Engineer: The target is a YdhG-like domain-containing protein from Actinomycetes, possibly just one domain of it: MSAYDQWLAEVPSELKRQKLTEILQWIQRSYPDLTVEIKWKQPMFIDPEGHFIIAFSYSKPNILVAPEGYLIEQFSEKIIAAGYSHGKKLMRIGDNQAVDYDLLSDFIETNLKVRKGTVGFWHKS

The starting design is a 64-residue minibinder: MVNARDMPVEELAFYLALQGPKAEENPEIFREAYRVLREGGKEAFIDFVRARGLQELFELDVED

Predicted complex (target, then binder):
Amino acid sequence: MSAYDQWLAEVPSELKRQKLTEILQWIQRSYPDLTVEIKWKQPMFIDPEGHFIIAFSYSKPNILVAPEGYLIEQFSEKIIAAGYSHGKKLMRIGDNQAVDYDLLSDFIETNLKVRKGTVGFWHKS
Amino acid sequence: MVNARDMPVEELAFYLALQGPKAEENPEIFREAYRVLREGGKEAFIDFVRARGLQELFELDVED
Repeated sequence: MSAYDQWLAEVPSELKRQKLTEILQWIQRSYPDLTVEIKWKQPMFIDPEGHFIIAFSYSKPNILVAPEGYLIEQFSEKIIAAGYSHGKKLMRIGDNQAVDYDLLSDFIETNLKVRKGTVGFWHKS
Repeated sequence: MVNARDMPVEELAFYLALQGPKAEENPEIFREAYRVLREGGKEAFIDFVRARGLQELFELDVED
């Protein structure tokens, strides 16, 4: 039983719930040292040093992905090439778009590298 | 500045949760804003932001 099981159960779309489940489980398998906590009613993945790494939510048409704003900026061209829109702090994966797991790896692994040995939950410029 | 009227409630809630250092420096007002949004909805949140002059803090426009 995962910390996000209740959160997933509240997702109204079965397809969106399945996609989110696959993403969250993939992260736990691929990055077993990350822990997940529900903060602000959103699943957030946290590294062993206590750093925010990546978080997820959804809206009616989208899965929402938040790796931190500096990574949105750094990977903006890859985000657009994957067919996704983004704002300053979040990326949107539409319900009928495939999840680009290479891009998720880029977010997670870059944040882990940048944050290693630093202090604080959030990245500071 | 993005306009709060252009964002679904779910995106606004996520956006507030992601304000990071600002929320750490202003924990009471961010927690209140989040509660107003989740419990009162988007128009209540917009009214709250406008009444308190929080547009710069939240990096959100609330004009029609």

Where does it sit?

Analyst: Against target strands carrying Gln42, Ala55 to Ser59, Leu64 to Ala66 and Arg92, and loops carrying Trp40, Lys88 to Leu90 and Trp122. The binder's first helix lies on the strands, and its third reaches Trp40. All structures and outcomes here are model predictions, plausible but unconfirmed by measurement.

Engineer: The first round is p.Tyr34Gln, in the binder's third helix. What happens?

Analyst: It is expected to hurt, so the starting design stays. Tyr34 packs against the target's Trp40 and hydrogen-bonds to its backbone, whereas glutamine only grazes it. The binder's Arg38 also ends up near the target's Lys41, a potentially repulsive pairing.

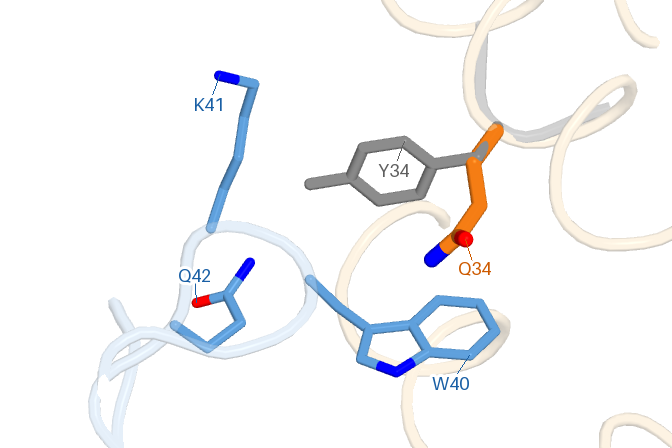
The p.Tyr34Gln change beside target Trp40, Lys41 and Gln42, with the old side chain gray, the new one orange and target residues blue. These views use one predicted model apiece and draw its polar contacts as dashes; some don't hold up in repeat predictions, and the text doesn't count them.

Engineer: What about p.Val2Glu, in the opening loop?

Analyst: This is expected to help, and it becomes the best design so far. Valine has no lasting target contact, while glutamate brushes the target's Gly87 and Lys88. The binder's Tyr15 also gains packing on target Lys89. Negative charge probably suits this lysine-bearing loop, though no salt bridge appears.

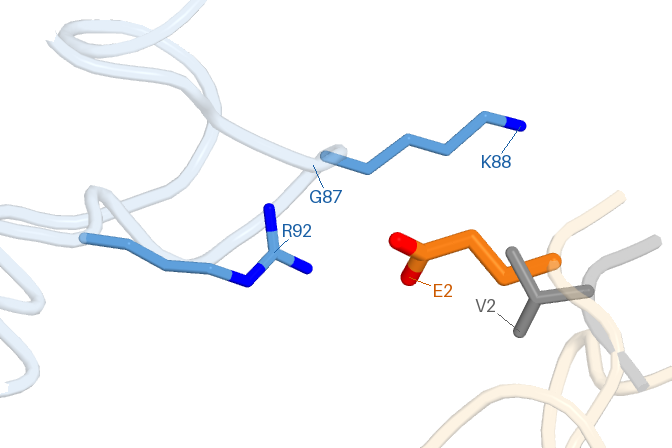
The p.Val2Glu change with target Gly87, Lys88 and Arg92.

Engineer: And p.Glu11Trp + p.Tyr15Trp, both in the first helix?

Analyst: Together they are expected to hurt badly. Glu11 forms a salt bridge with the target's Arg92, which tryptophan cannot do. Both new rings reach target Leu90, but the binder shifts: its Glu10 leaves Ser59, and its Phe14 leaves Phe56 and Ser57. Extra bulk may dislodge the helix, though neither change can be blamed alone.

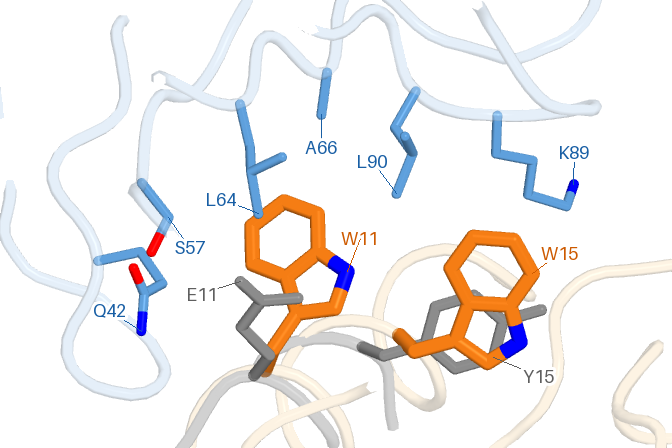
The p.Glu11Trp + p.Tyr15Trp changes near target Ser57, Leu64, Lys89 and Leu90, with the old binder laid onto the new pose.

Engineer: How does p.Glu2Thr compare?

Analyst: Threonine is expected to hurt, so Glu2 stays. It keeps a faint touch on the target's Lys88 but misses Gly87. Like valine, it is short and uncharged, suggesting that glutamate's reach or charge matters.

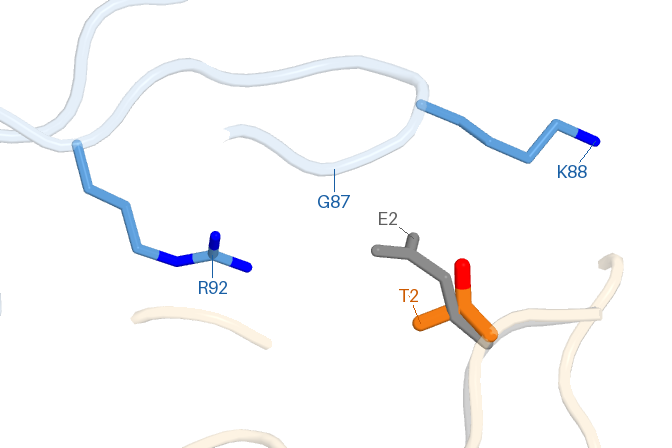
The p.Glu2Thr change with target Gly87, Lys88 and Arg92.

Engineer: What does p.Pro21Ser do in the second helix?

Analyst: That change is expected to hurt. Proline rests on the target's Trp122, while serine meets Met44 instead, and the binder's Lys22 takes up Trp122. Proline rings sit well against aromatic faces, so losing that pairing may outweigh the new contacts.

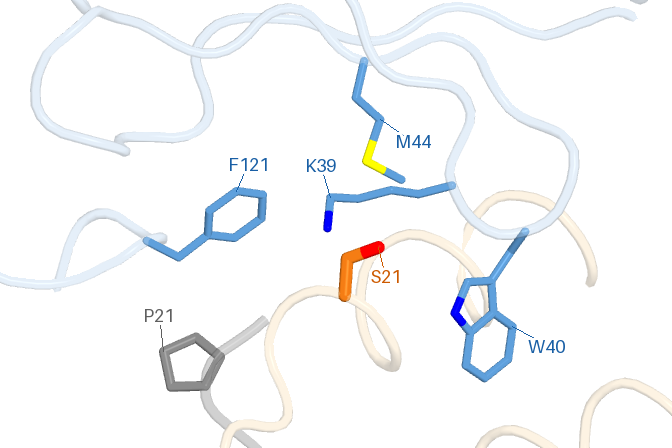
The p.Pro21Ser change near target Trp40, Met44 and Phe121, with the old binder laid onto the new pose.

Engineer: And p.Ala17Pro, late in the first helix?

Analyst: Proline here is expected to help, and it joins Glu2 in the best design so far. Both side chains pack on the target's Trp40, and the binder's Phe14 now also reaches Val65. Proline often disrupts helices, but here it may offer Trp40 more surface or settle the backbone favorably.

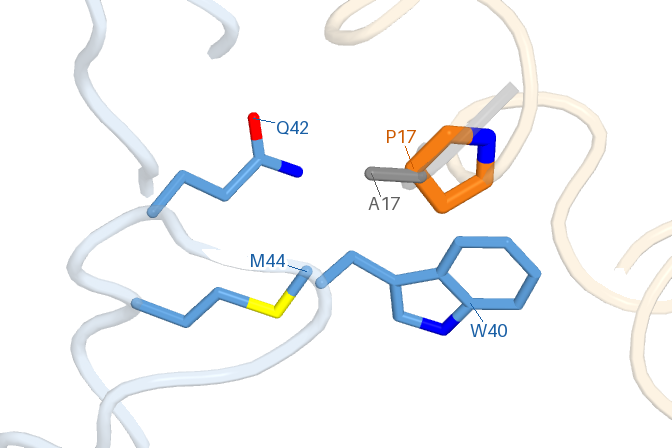
The p.Ala17Pro change with target Trp40, Gln42 and Met44.

Engineer: What comes of p.Phe30His + p.Arg31Asn in the third helix?

Analyst: The pair is expected to hurt. Phe30 and Arg31 each skim the target's Trp40, and neither replacement stays in touch with the target. Even light cover around that tryptophan may be useful, but the two effects cannot be separated.

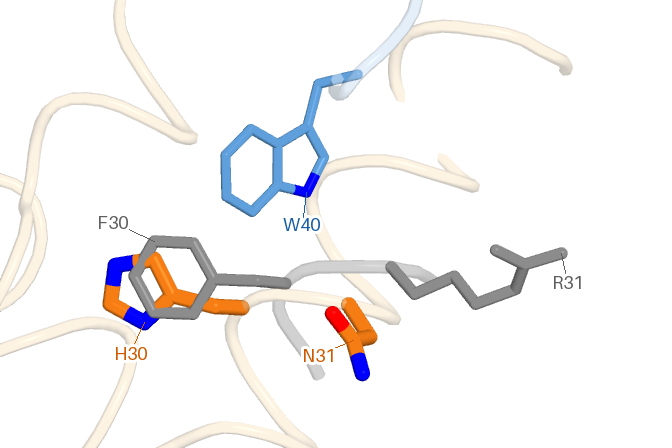
The p.Phe30His + p.Arg31Asn changes beside target Trp40.

Engineer: How about p.Pro8Glu, just before the first helix?

Analyst: It is expected to hurt, despite added contact. Proline only brushes the target's Ser59, whereas glutamate hydrogen-bonds to the backbone of Lys60 and packs on Pro61. The contacts don't explain the result; perhaps proline's rigidity helps position the helix.

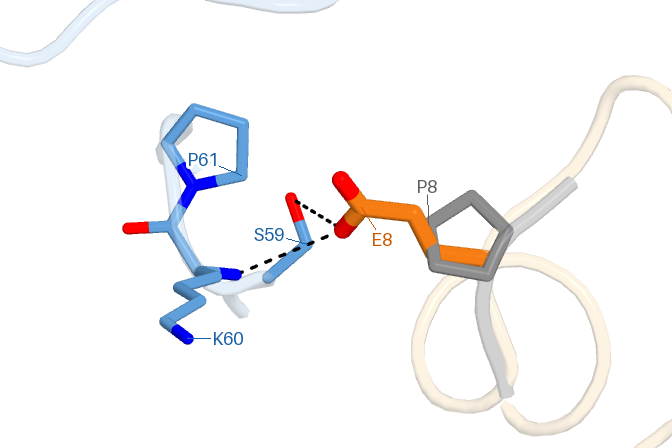
The p.Pro8Glu change with target Ser59, Lys60 and Pro61.

Engineer: What follows from p.Phe14Tyr, in the middle of that helix?

Analyst: Tyrosine is expected to hurt severely. Phe14 nestles among the target's Gln42, Ala55, Phe56, Ser57, Leu64, Val65, Ala66 and Leu90. Tyrosine retains only Gln42 and Ser57, and the binder's Tyr34 loses its hold on Trp40. This largely nonpolar pocket probably has no room or suitable partner for the added hydroxyl.

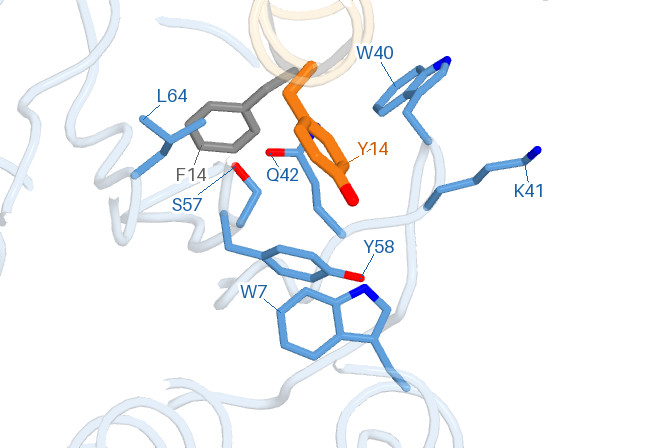
The p.Phe14Tyr change with target Trp40, Gln42, Ser57 and Leu64.

Engineer: And p.Glu10Ile, a turn earlier?

Analyst: This is expected to hurt greatly. Glu10 packs against the target's Ser59, but with isoleucine the binder has no reliably predicted placement. A branched, nonpolar side chain may suit this polar edge poorly, though without a dependable structure the cause is uncertain.

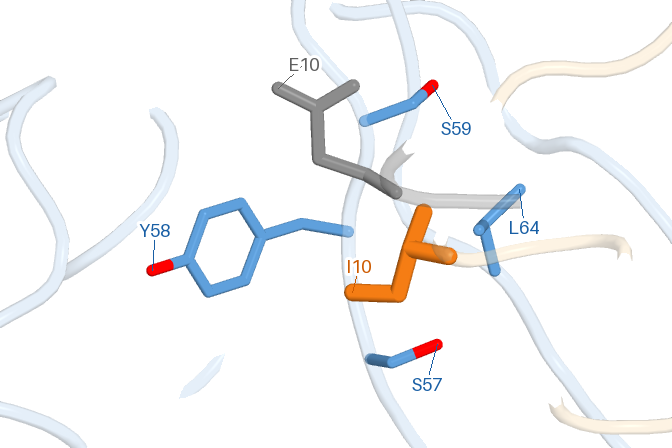
The p.Glu10Ile change with target Ser57, Tyr58, Ser59 and Leu64.

Engineer: What is the forecast for p.Phe30Arg?

Analyst: Arginine is expected to hurt. It packs on the target's Trp40 more fully than phenylalanine does, but the binder's Leu18 loses Lys89 and its Pro21 loses Trp122. Phe30 may matter more for supporting the binder's shape than for touching the target.

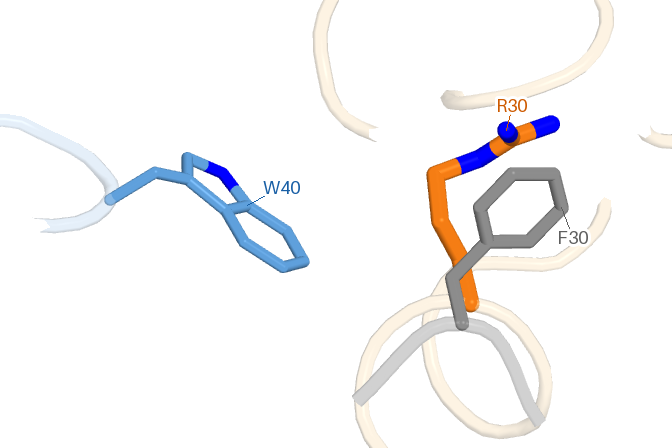
The p.Phe30Arg change beside target Trp40.

Engineer: What about p.Phe14Leu + p.Phe30Ala?

Analyst: In combination they are expected to hurt a great deal. Leucine keeps part of the pocket but loses the target's Ala55, Phe56 and Val65. Alanine, like Phe30, just grazes Trp40. An underfilled pocket is a plausible cause, although removing the ring at binder position 30 could also contribute.

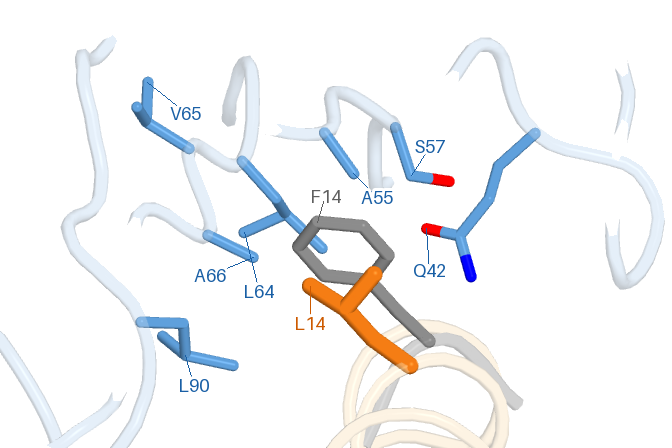
The p.Phe14Leu change with target Ala55, Leu64, Val65, Ala66 and Leu90.

Engineer: How does p.Tyr34His fare?

Analyst: Histidine is expected to hurt. It keeps neither tyrosine's packing on the target's Trp40 nor the backbone hydrogen bond. A smaller, more polar ring apparently cannot stand in here.

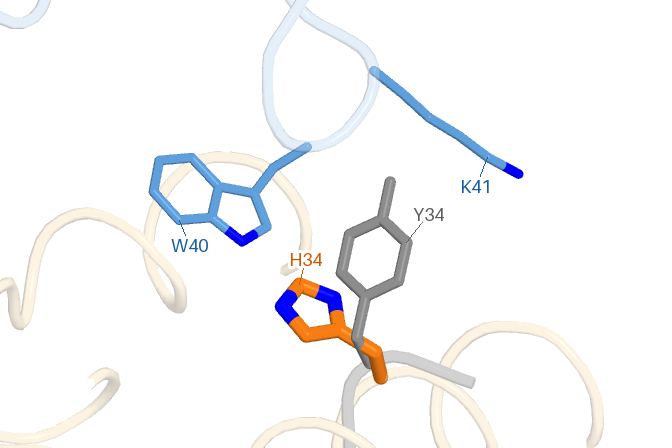
The p.Tyr34His change with target Trp40 and Lys41.

Engineer: And p.Phe14Ile?

Analyst: On its own, this is expected to hurt badly. Isoleucine loses the target's Ala55, Phe56, Val65 and Ala66, and the binder's Glu11 stops packing on Arg92. Alongside the tyrosine and leucine results, this suggests that the pocket needs phenylalanine's length and flat, nonpolar shape.

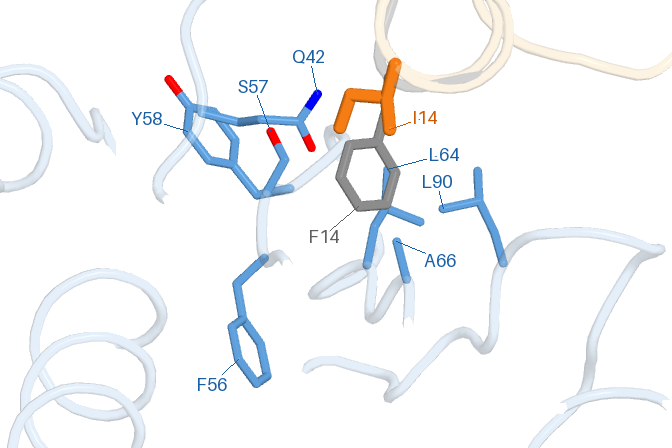
The p.Phe14Ile change with target Phe56, Ser57, Leu64, Ala66 and Leu90.

Engineer: What happens with p.Tyr34Ile?

Analyst: It is expected to make little difference, and Tyr34 stays. Isoleucine gives up the hydrogen bond but still packs on the target's Trp40. Since glutamine and histidine lose both, nonpolar packing seems to matter more than the bond.

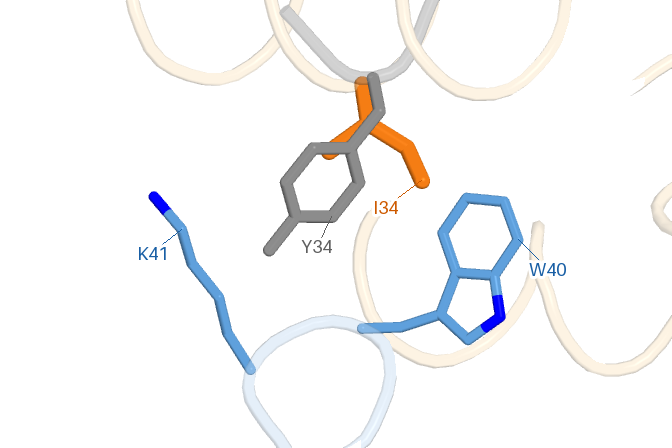
The p.Tyr34Ile change with target Trp40 and Lys41.

Engineer: And p.Gln19Leu + p.Glu59Asp, in the first helix and the closing loop?

Analyst: These are expected to help, and both enter the best design so far. Gln19 packs on and hydrogen-bonds to the target's Lys89, which leucine merely brushes. Glu59 forms a salt bridge with Lys89, while the shorter aspartate pairs with Lys88, where the binder's Glu2 now packs too. Gathering acidic groups near Lys88 may be the benefit, but neither change is tested alone.

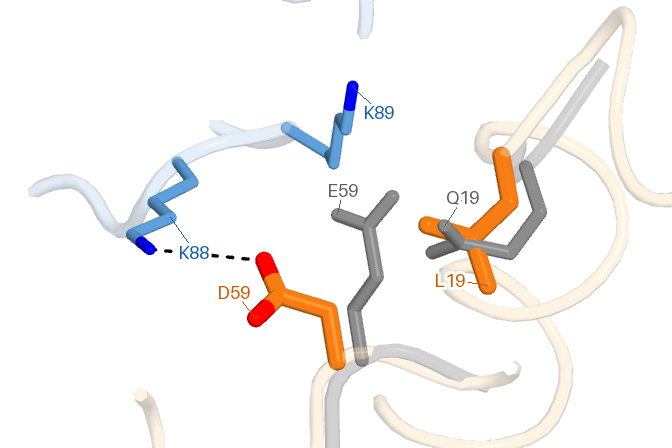
The p.Gln19Leu + p.Glu59Asp changes with target Lys88 and Lys89.

Engineer: Which design comes out best overall?

Analyst: The one carrying p.Val2Glu + p.Ala17Pro + p.Gln19Leu + p.Glu59Asp. It is predicted to be far better than the start, with a confidently modelled interface: MENARDMPVEELAFYLPLLGPKAEENPEIFREAYRVLREGGKEAFIDFVRARGLQELFDLDVED

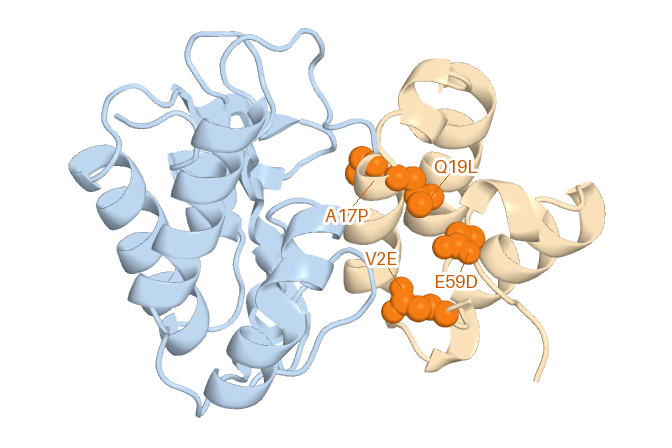
The whole final complex, with the target pale blue, the binder pale orange and side chains that differ from the start as orange spheres.

Engineer: So what does this target want from a binder?

Analyst: The predictions favor phenylalanine at binder position 14, filling the pocket around the target's Phe56, Leu64 and Ala66. On the same helix, they favor keeping Glu10 against target Ser59 and Glu11 paired with target Arg92, although Glu11 is only replaced as part of a pair.

The target's tryptophans appear to want nonpolar cover: the binder's Pro17 and a tyrosine or isoleucine at position 34 on Trp40, and its Pro21 on Trp122. Near the target's Lys88, the predictions favor the binder's acidic Glu2 and Asp59, the latter arriving together with Leu19.

They argue against a hydroxyl or a smaller aliphatic side chain at binder position 14, isoleucine at 10, paired tryptophans at 11 and 15, and glutamine or histidine at 34. They also favor leaving the binder's Pro8 and Phe30 alone, since replacements that add contact there still fare worse.